Substitutions in an antibody Fv modelled against a bacterial acyl-CoA thioesterase

The target is a bacterial acyl-CoA thioesterase with this sequence: MGFSREYFPAVEGDPPPLSTECERRVRFEEVDGLSMVWHGRYPSYLEDGRIRFGDVFGLTYHSFRENRTVAPVVQMHLDYKVPLRFDETMKIRTTLHWTDSAKLNFSYMIYNAKGAVAASGYTVQLLTEVDGTVLLVVPEWLQQFRNRWRTGEFVL

The starting binder is an antibody Fv with these chains: VH: QVQLVQSGSEVKKPGASVKVSCKASGYKATDSAISWVRQAPGQGLEWMGWINYKTGKTKYGNNLQGRVTVTTDTSTATAYMEVRSLTSDDTAVYYCARLIYAGAGLSLDVWGQGTLVTVSS VL: DVVMTQSPLSLPVTLGQPASISCRSSQSVVDEFGNSNLNWFQQRPGQSPRRLIYKASKRSSGVPDRFSGSGSGTTFTLKISRVEAEDVGIYYCMQGDQGYLTFGQGTKVEIK

Predicted structure:
């Protein structure tokens, strides 16, 4: 319905952000006594969005494992707007934004069954080695993905 | 600095084809796309289509009836636009322009000098 | 197809005075973040177009600050605060959403 909050403003010349969508049904165990989703469940909905994104773009758990790269979430922000209710099917729109840094900047829009924005937010992931060493430079396998993105393969 | 240099003017007869070139310099062309825009004498700008240098992906305007083909040669950083089955209505200045993402959608930030194509019997 | 409609099509101006050109799109050109994909170009007599404004209100590098863009959604305005002789030419708005480019008809600016 309304506009997504612009958590990561675009710079002219950066490639357009990449988006995917998935659906998730609210389960009985996710709601409180008022049949509304408890606010602490929303991080798992963001994760579902990132998993779908990874499946579409080849940034899967297996890809990270094979390339010995870890991407811990180091920041998370959620804005709660309209409650999600038991047995509703939500739509999760997950968007990866370009940054020159060795980070993954994701934003999210969660829509309720009526198409209203139920929640929005962002995560920032750092790229690390398996031992936790923070990478200051994007590893080559992810640089290959970023090169495809920058040259317009996914959009242009 | 960033430049788009087009081939010279052409005079053609109806039914012929024309191919205009656009050479990019001063930037990495493979990170961008080239759009083609034409302007008939005394008329406005009409978008014809664009091509991504690296992938070869194209998109065309709806009103050209499939008569336009755009191509690239990445080794020379040159884009080409061909119009087939020319009529006098195709007399125009043909521009190439660099297509970039400008933060809310696509824009044309650098333009070539234009190529006059005259179609007369 | 998005249709871009400019008004006026011909704009006689007096040097040193302000000028204003309107552009209307047949549908919203707003992205998911609320930003409008609206561009303005200037074509001086005998020259190629050059971009003045992108993202509805952002000036391109080297464009004098007497040029400003405003508006959102479907209605947009280009203003010249004090017209100079070099501002004679044709001005076009354009949208580039979804990879499809559409220009307005153009507004010819002339000195009275």
């Amino acid at each position: 319905m309304g506009f997504s909050r612009e958590y990561f403003p675009a710079v002219e010349g950066d490639p357009p952000p990449l988006s995917t969508e998935c659906e998730r049904r609210v389960r009985f165990e996710e709601v409180d006594g008022l049949s509304m989703v408890w606010h602490g469940r929303y991080p798992s909905y963001l994760e579902d969005g990132r998993i779908r994104f990874g499946d579409v773009f080849g940034l899967t758990y297996h890809s990270f494992r094979e390339n010995r790269t870890v991407a811990p979430v180091v920041q998370m922000h959620l804005d709660y707007k309209v409650p999600l209710r038991f047995d509703e099917t939500m739509k999760i729109r997950t968007t990866l934004h370009w940054t020159d840094s060795a980070k993954l900047n994701f934003s999210y829009m969660i829509y309720n069954a009526k198409g209203a924005v139920a929640a929005s937010g962002y995560t920032v992931q750092l790229l690390t080695e398996v031992d936790g060493t923070v990478l200051l430079v994007v590893p080559e396998w992810l640089q290959q993905f970023r090169n495809r993105w920058r040259t317009g393969e996914f959009v242009l | 600095q960033v430049q788009l240099v087009q081939s010279g003017s052409e005079v053609k007869k109806p039914g012929a084809s024309v191919k205009v070139s656009c050479k990019a310099s001063g930037y990495k062309a493979t990170d961008s796309a080239i759009s083609w825009v034409r302007q008939a004498p005394g008329q406005g700008l009409e978008w014809m289509g664009w091509i991504n240098y690296k992938t070869g992906k194209t998109k065309y305007g709806n009103n050209l009836q499939g008569r336009v083909t755009v191509t690239t040669d990445t080794s020379t950083a040159t884009a080409y636009m061909e119009v087939r089955s020319l009529t006098s209505d195709d007399t125009a200045v043909y521009y190439c322009a660099r297509l970039i993402y400008a933060g809310a959608g696509l824009s044309l930030d650098v333009w070539g000098q234009g190529t006059l194509v005259t179609v007369s019997s | 197809d998005v249709v871009m409609t400019q008004s006026p099509l011909s704009l006689p101006v007096t040097l040193g005075q302000p000028a204003s050109i309107s552009c209307r799109s047949s549908q919203s050109v707003v992205d998911e973040f609320g930003n409008s994909n609206l561009n303005w170009f200037q074509q001086r007599p005998g020259q190629s177009p050059r971009r003045l404004i992108y993202k509805a209100s952002k000036r391109s590098s080297g464009v004098p600050d007497r040029f400003s863009g405003s508006g959102s959604g479907t209605t947009f305005t280009l203003k010249i605060s004090r017209v100079e002789a070099e501002d004679v030419g044709i001005y076009y708005c354009m949208q580039g959403d979804q990879g499809y480019l559409t220009f307005g008809q153009g507004t010819k600016v002339e000195i009275k």

The site combines the target's N-terminal loop (Phe3 to Pro17), strand residues including Arg93 and His97, and a C-terminal stretch running from helical Arg150 and Thr151 to Leu156. Numbering is sequential along each chain, and binder residues are labelled heavy-chain or light-chain. However plausible, the structures and binding effects described here are computed, not measured.

The first variant carries heavy-chain Lys54→Thr in CDR-H2, where the lysine lies against target Thr151. It is predicted to bind better than the starting design, and the substitution is kept. Threonine retains the contact, while light-chain Glu32 gains a hydrogen bond to target Ser4. A compact, neutral side chain may fit here better than a long, charged one.

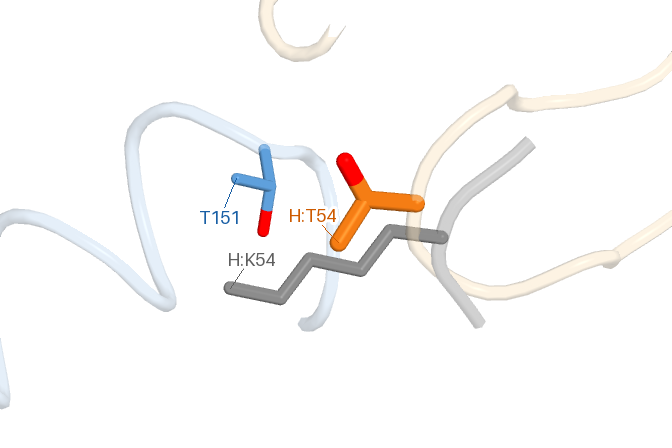
Heavy-chain Lys54→Thr beside target Thr151, with the old side chain gray, the new one orange and the target blue. Dashes in these pictures mark polar contacts in a single prediction; some don't hold up in repeat predictions, and the text doesn't count them.

Heavy-chain Asn52→Tyr replaces a CDR-H2 residue that hydrogen-bonds to the backbone of target Thr151. Predicted binding is improved, making this the best design so far. The ring rests on target Gly152 and Val155. Heavy-chain Trp50 shifts from target Leu156 to Val155, and heavy-chain Lys57 and Leu106 also leave Leu156. The new packing apparently outweighs these losses and the missing hydrogen bond.

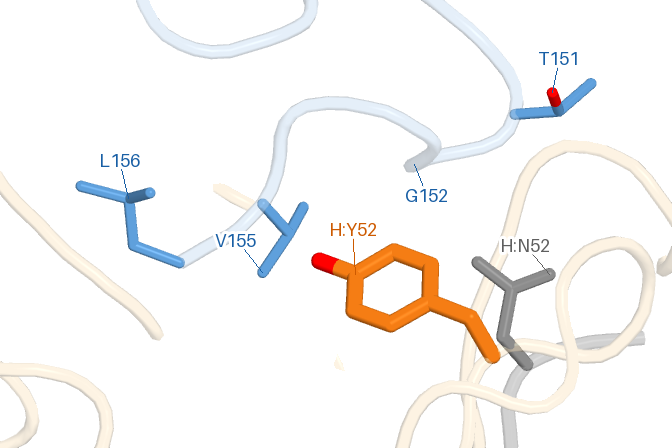
Heavy-chain Asn52→Tyr with target Thr151, Gly152, Val155 and Leu156.

In CDR-H3, heavy-chain Tyr101→Glu changes a residue that lies against target Pro16 and Pro17 and shares a backbone hydrogen bond with Gly13. The variant is predicted to bind far worse than the best design so far. It cannot be placed reliably on the target, so its contacts are unknown. A carboxylate is probably a poor replacement for an aromatic ring against prolines.

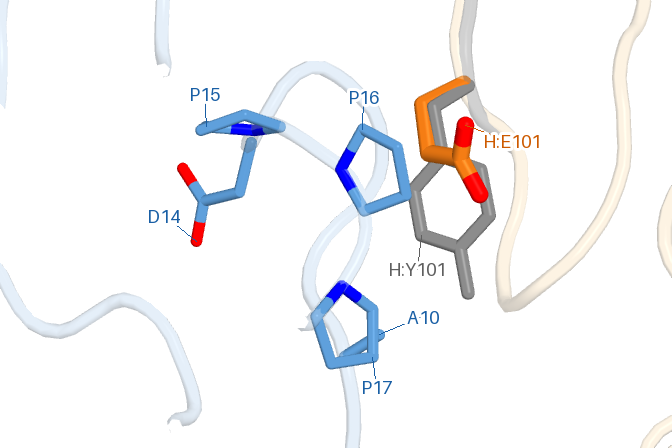
Heavy-chain Tyr101→Glu, overlaid on the earlier pose near target Pro16 and Pro17.

Heavy-chain Tyr101→Gly removes the same proline-facing side chain altogether. Predicted binding is greatly reduced, and no dependable complex emerges. Glycine could in principle keep the backbone bond, so lost packing or added loop flexibility is the likelier cause.

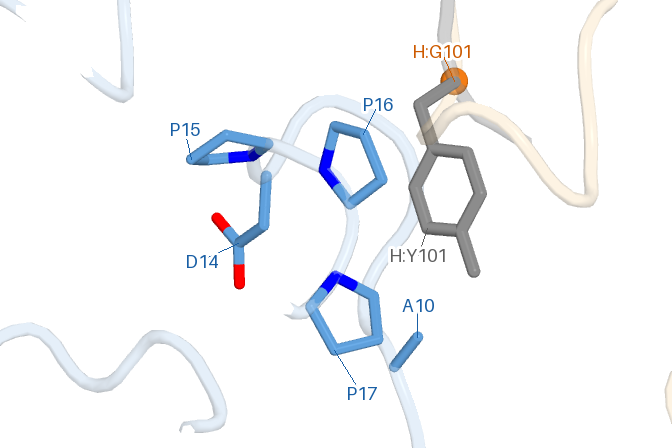
Heavy-chain Tyr101→Gly, overlaid on the earlier pose near target Pro16 and Pro17.

Nearby, heavy-chain Gly103→Asp adds a side chain where the binder only grazes target Ala10. The substitution is predicted to be very harmful. The variant's placement is uncertain, but aspartate may crowd the loop, restrict its backbone or be repelled by target Glu12.

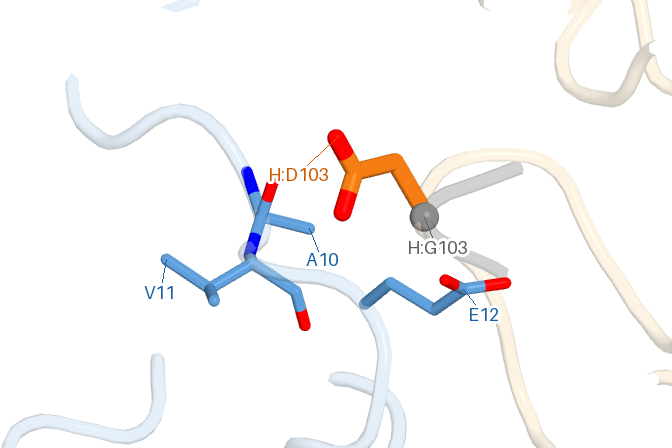
Heavy-chain Gly103→Asp, overlaid on the earlier pose beside target Ala10, Val11 and Glu12.

Heavy-chain Tyr101→Ala leaves a methyl group in place of the side chain that meets target Pro16 and Pro17. This variant is predicted to bind much worse, and its binding geometry is unresolved. Alanine has neither glutamate's charge nor glycine's flexibility, which points to loss of the ring as the shared problem.

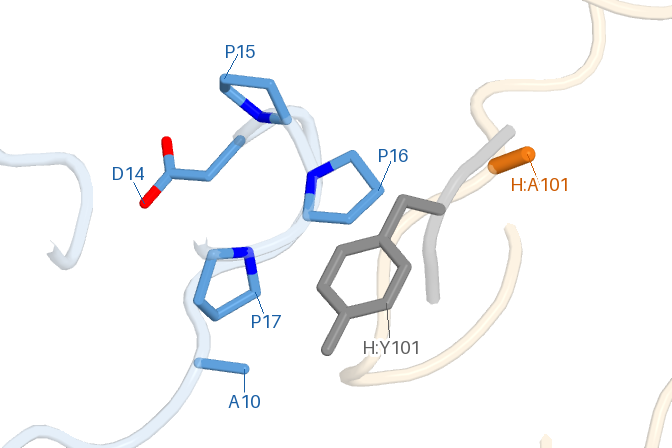
Heavy-chain Tyr101→Ala with target Ala10 and Asp14 through Pro17.

Heavy-chain Thr54→Val exchanges a hydroxyl for a methyl group beside target Thr151. Predicted binding is essentially unchanged, and threonine stays. Valine makes the same contact, suggesting that a short, branched, uncharged side chain matters more than the hydroxyl.

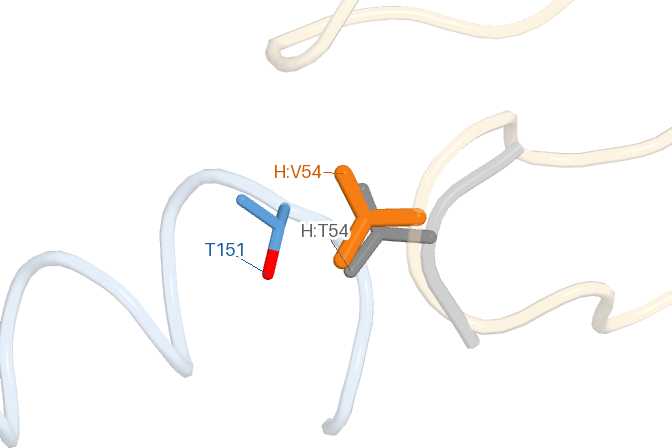
Heavy-chain Thr54→Val beside target Thr151.

In CDR-L1, light-chain Phe33→Gly removes a ring that sits against target Glu6 and His97. Predicted binding is sharply reduced. Glycine only brushes target Ser4 and Glu6, so the ring probably supplies packing that the backbone alone cannot.

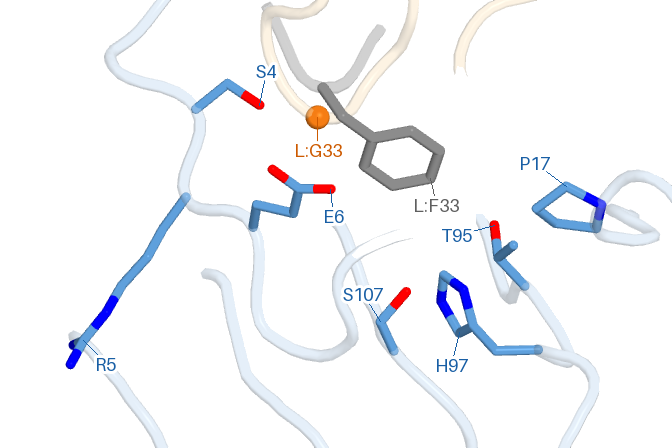
Light-chain Phe33→Gly among target residues including Ser4, Glu6, Pro17, Thr95 and His97.

Heavy-chain Tyr52→Phe takes the hydroxyl off the ring that covers target Gly152 and Val155. The variant is predicted to bind far worse. Phenylalanine meets target Thr151, Gly152 and Leu156 but no longer Val155. Heavy-chain Thr55 gains contact with target Thr151, and light-chain Val30 loses target Phe3. The hydroxyl may help position the ring, although no hydrogen bond is evident and the contacts do not fully explain so large an effect.

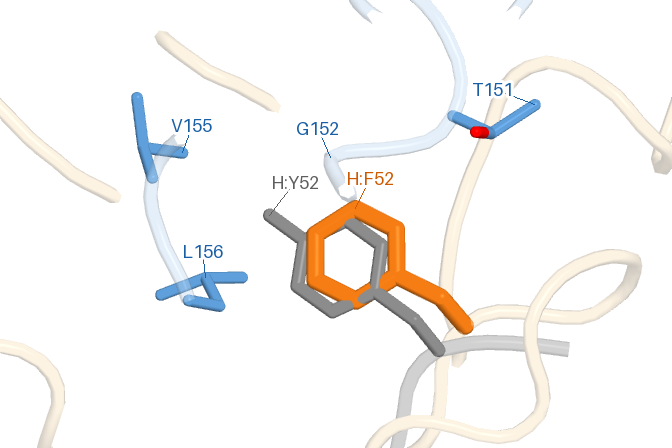
Heavy-chain Tyr52→Phe with target Thr151, Gly152, Val155 and Leu156.

In CDR-H1, heavy-chain Asp31→Glu lengthens a side chain that touches target Arg150 and forms a salt bridge with it. The substitution is predicted to be harmless, but brings no clear gain and is not kept. Glutamate preserves both interactions, presumably because the flexible arginine accommodates either length.

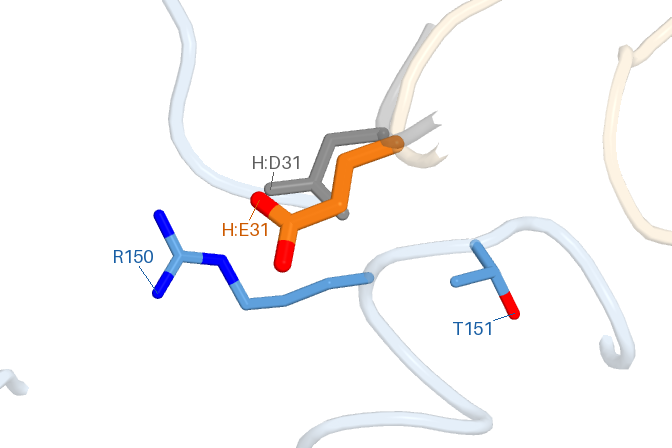
Heavy-chain Asp31→Glu beside target Arg150 and Thr151.

Light-chain Asn37→His alters a CDR-L1 residue that has no persistent contact with the target. It is predicted to be helpful and joins the two heavy-chain substitutions in the best design so far. Histidine makes no lasting contact either, but the heavy chain adjusts: its Tyr52 gains target Thr151, its Tyr101 trades target Pro17 for Val155, and its Ala104 takes up Pro17. The effect is probably indirect, perhaps through the positioning of CDR-H3.

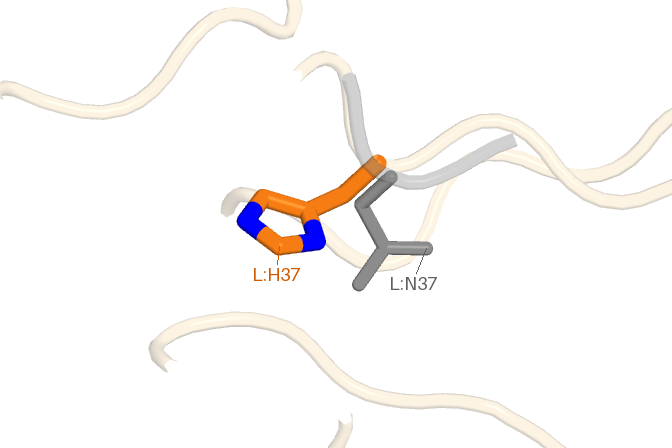
Light-chain Asn37→His, with no target residue close enough to draw.

Heavy-chain Thr55→Lys puts a positive charge where threonine rests against target Glu153. Predicted binding is about the same as for the best design so far, which keeps threonine. Lysine only skims Glu153, and light-chain Phe33 loses a contact with target Thr95. No salt bridge forms, which may be why the opposite charge brings no benefit.

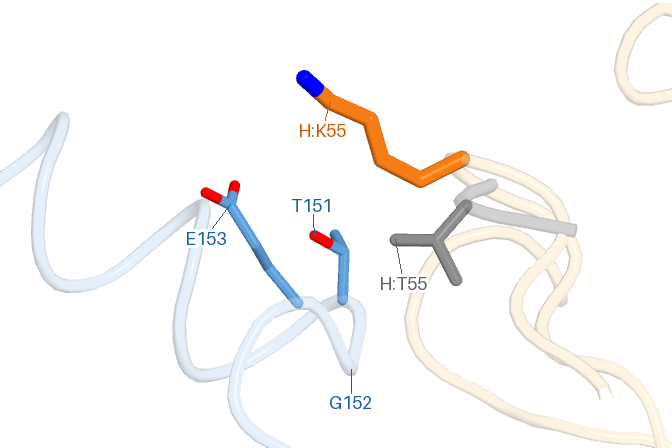
Heavy-chain Thr55→Lys with target Thr151, Gly152 and Glu153.

Heavy-chain Ser107→Asn enlarges a CDR-H3 residue that does not consistently reach the target. The variant is predicted to bind worse. Asparagine makes marginal contact with target Glu12, while heavy-chain Ile100 loses target Gly13, heavy-chain Ala104 loses Pro17, and light-chain Phe33 loses Thr95. The extra bulk may nudge the loop out of position.

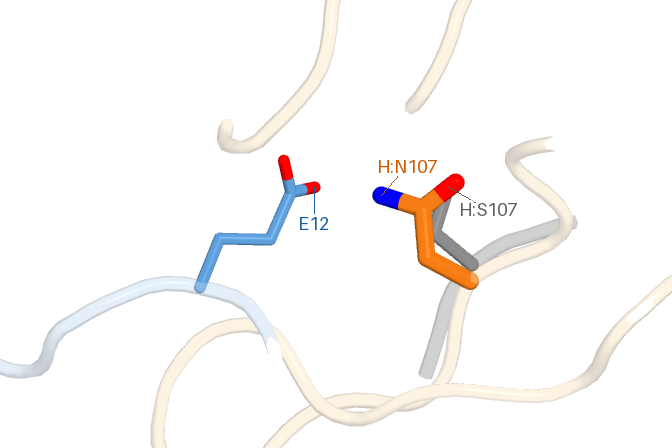
Heavy-chain Ser107→Asn near target Glu12.

Heavy-chain Tyr101→Arg puts a long, basic side chain in place of the ring, which now contacts target Pro16 and Val155. The substitution is predicted to be strongly harmful. Arginine keeps Pro16 and the backbone bond to target Gly13, but misses Val155. Heavy-chain Trp50, Tyr52 and Ala104 also part from target Val155, Thr151 and Pro17, respectively. Size alone seems unable to replace a ring that spans two target segments.

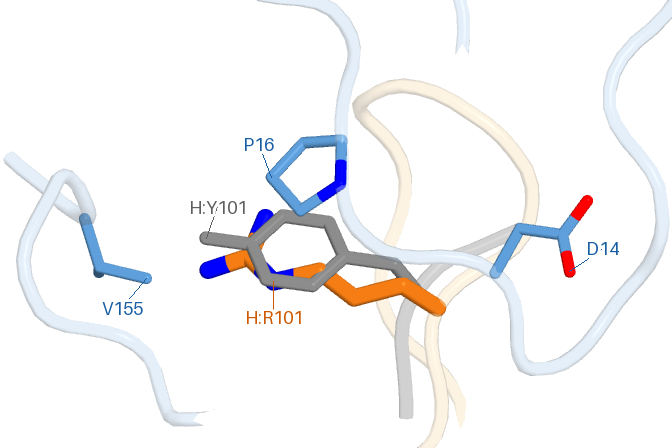
Heavy-chain Tyr101→Arg with target Asp14, Pro16 and Val155.

Light-chain Tyr54→Lys changes a framework residue that lies against target Glu12. Predicted binding is reduced. Lysine keeps the contact and adds a salt bridge to Glu12, but packing is lost between heavy-chain Ala104 and target Pro17, light-chain Glu32 and target Arg93, and light-chain Phe33 and target Thr95. Because light-chain Arg51 already pairs with Glu12, another charge may add too little to offset these losses.

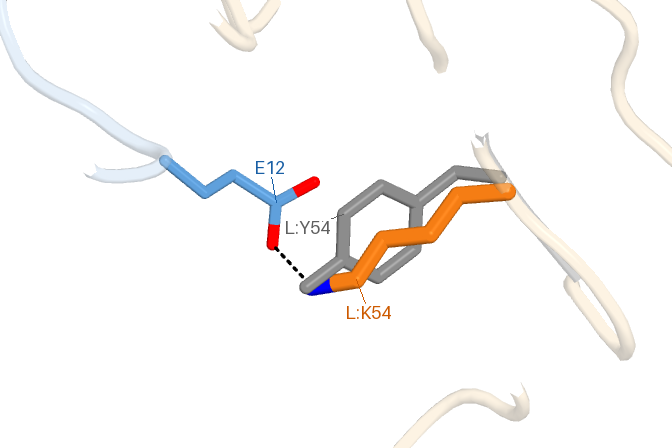
Light-chain Tyr54→Lys beside target Glu12.

The best design overall combines heavy-chain Lys54→Thr and Asn52→Tyr with light-chain Asn37→His. Its interface is modelled with confidence, and it is predicted to bind far better than the starting design.

Its sequences are: VH: QVQLVQSGSEVKKPGASVKVSCKASGYKATDSAISWVRQAPGQGLEWMGWIYYTTGKTKYGNNLQGRVTVTTDTSTATAYMEVRSLTSDDTAVYYCARLIYAGAGLSLDVWGQGTLVTVSS VL: DVVMTQSPLSLPVTLGQPASISCRSSQSVVDEFGNSHLNWFQQRPGQSPRRLIYKASKRSSGVPDRFSGSGSGTTFTLKISRVEAEDVGIYYCMQGDQGYLTFGQGTKVEIK

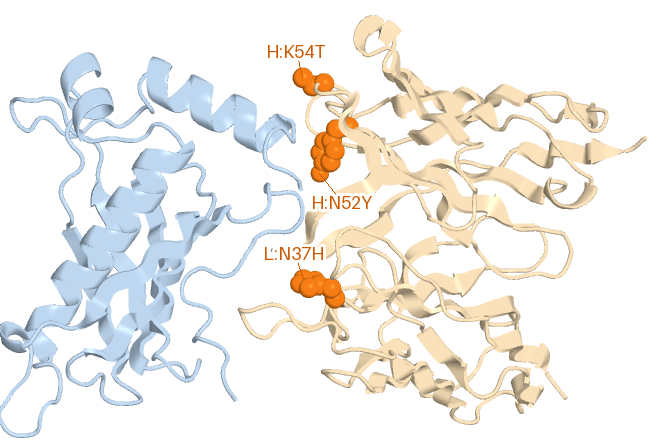
The final complex, with the target pale blue, the binder pale orange and the side chains that differ from the start as orange spheres.

Against this target, the predictions favor an interface built on aromatic side chains: heavy-chain Tyr101 against target Pro16 and Val155, heavy-chain Tyr52 with its hydroxyl intact over Thr151, Gly152 and Val155, and light-chain Phe33 against Pro17, Thr95 and His97. They also favor threonine or valine at heavy-chain position 54, histidine at light-chain position 37 and tyrosine at light-chain position 54. Either acidic residue at heavy-chain position 31 pairs with target Arg150. The modelled salt bridges from light-chain Glu32 to target Arg93 and light-chain Arg51 to target Glu12 persist, though neither binder residue is varied. The predictions disfavor trading the interface rings for small or charged residues, even when a salt bridge results, and enlarging heavy-chain Gly103 to aspartate or heavy-chain Ser107 to asparagine.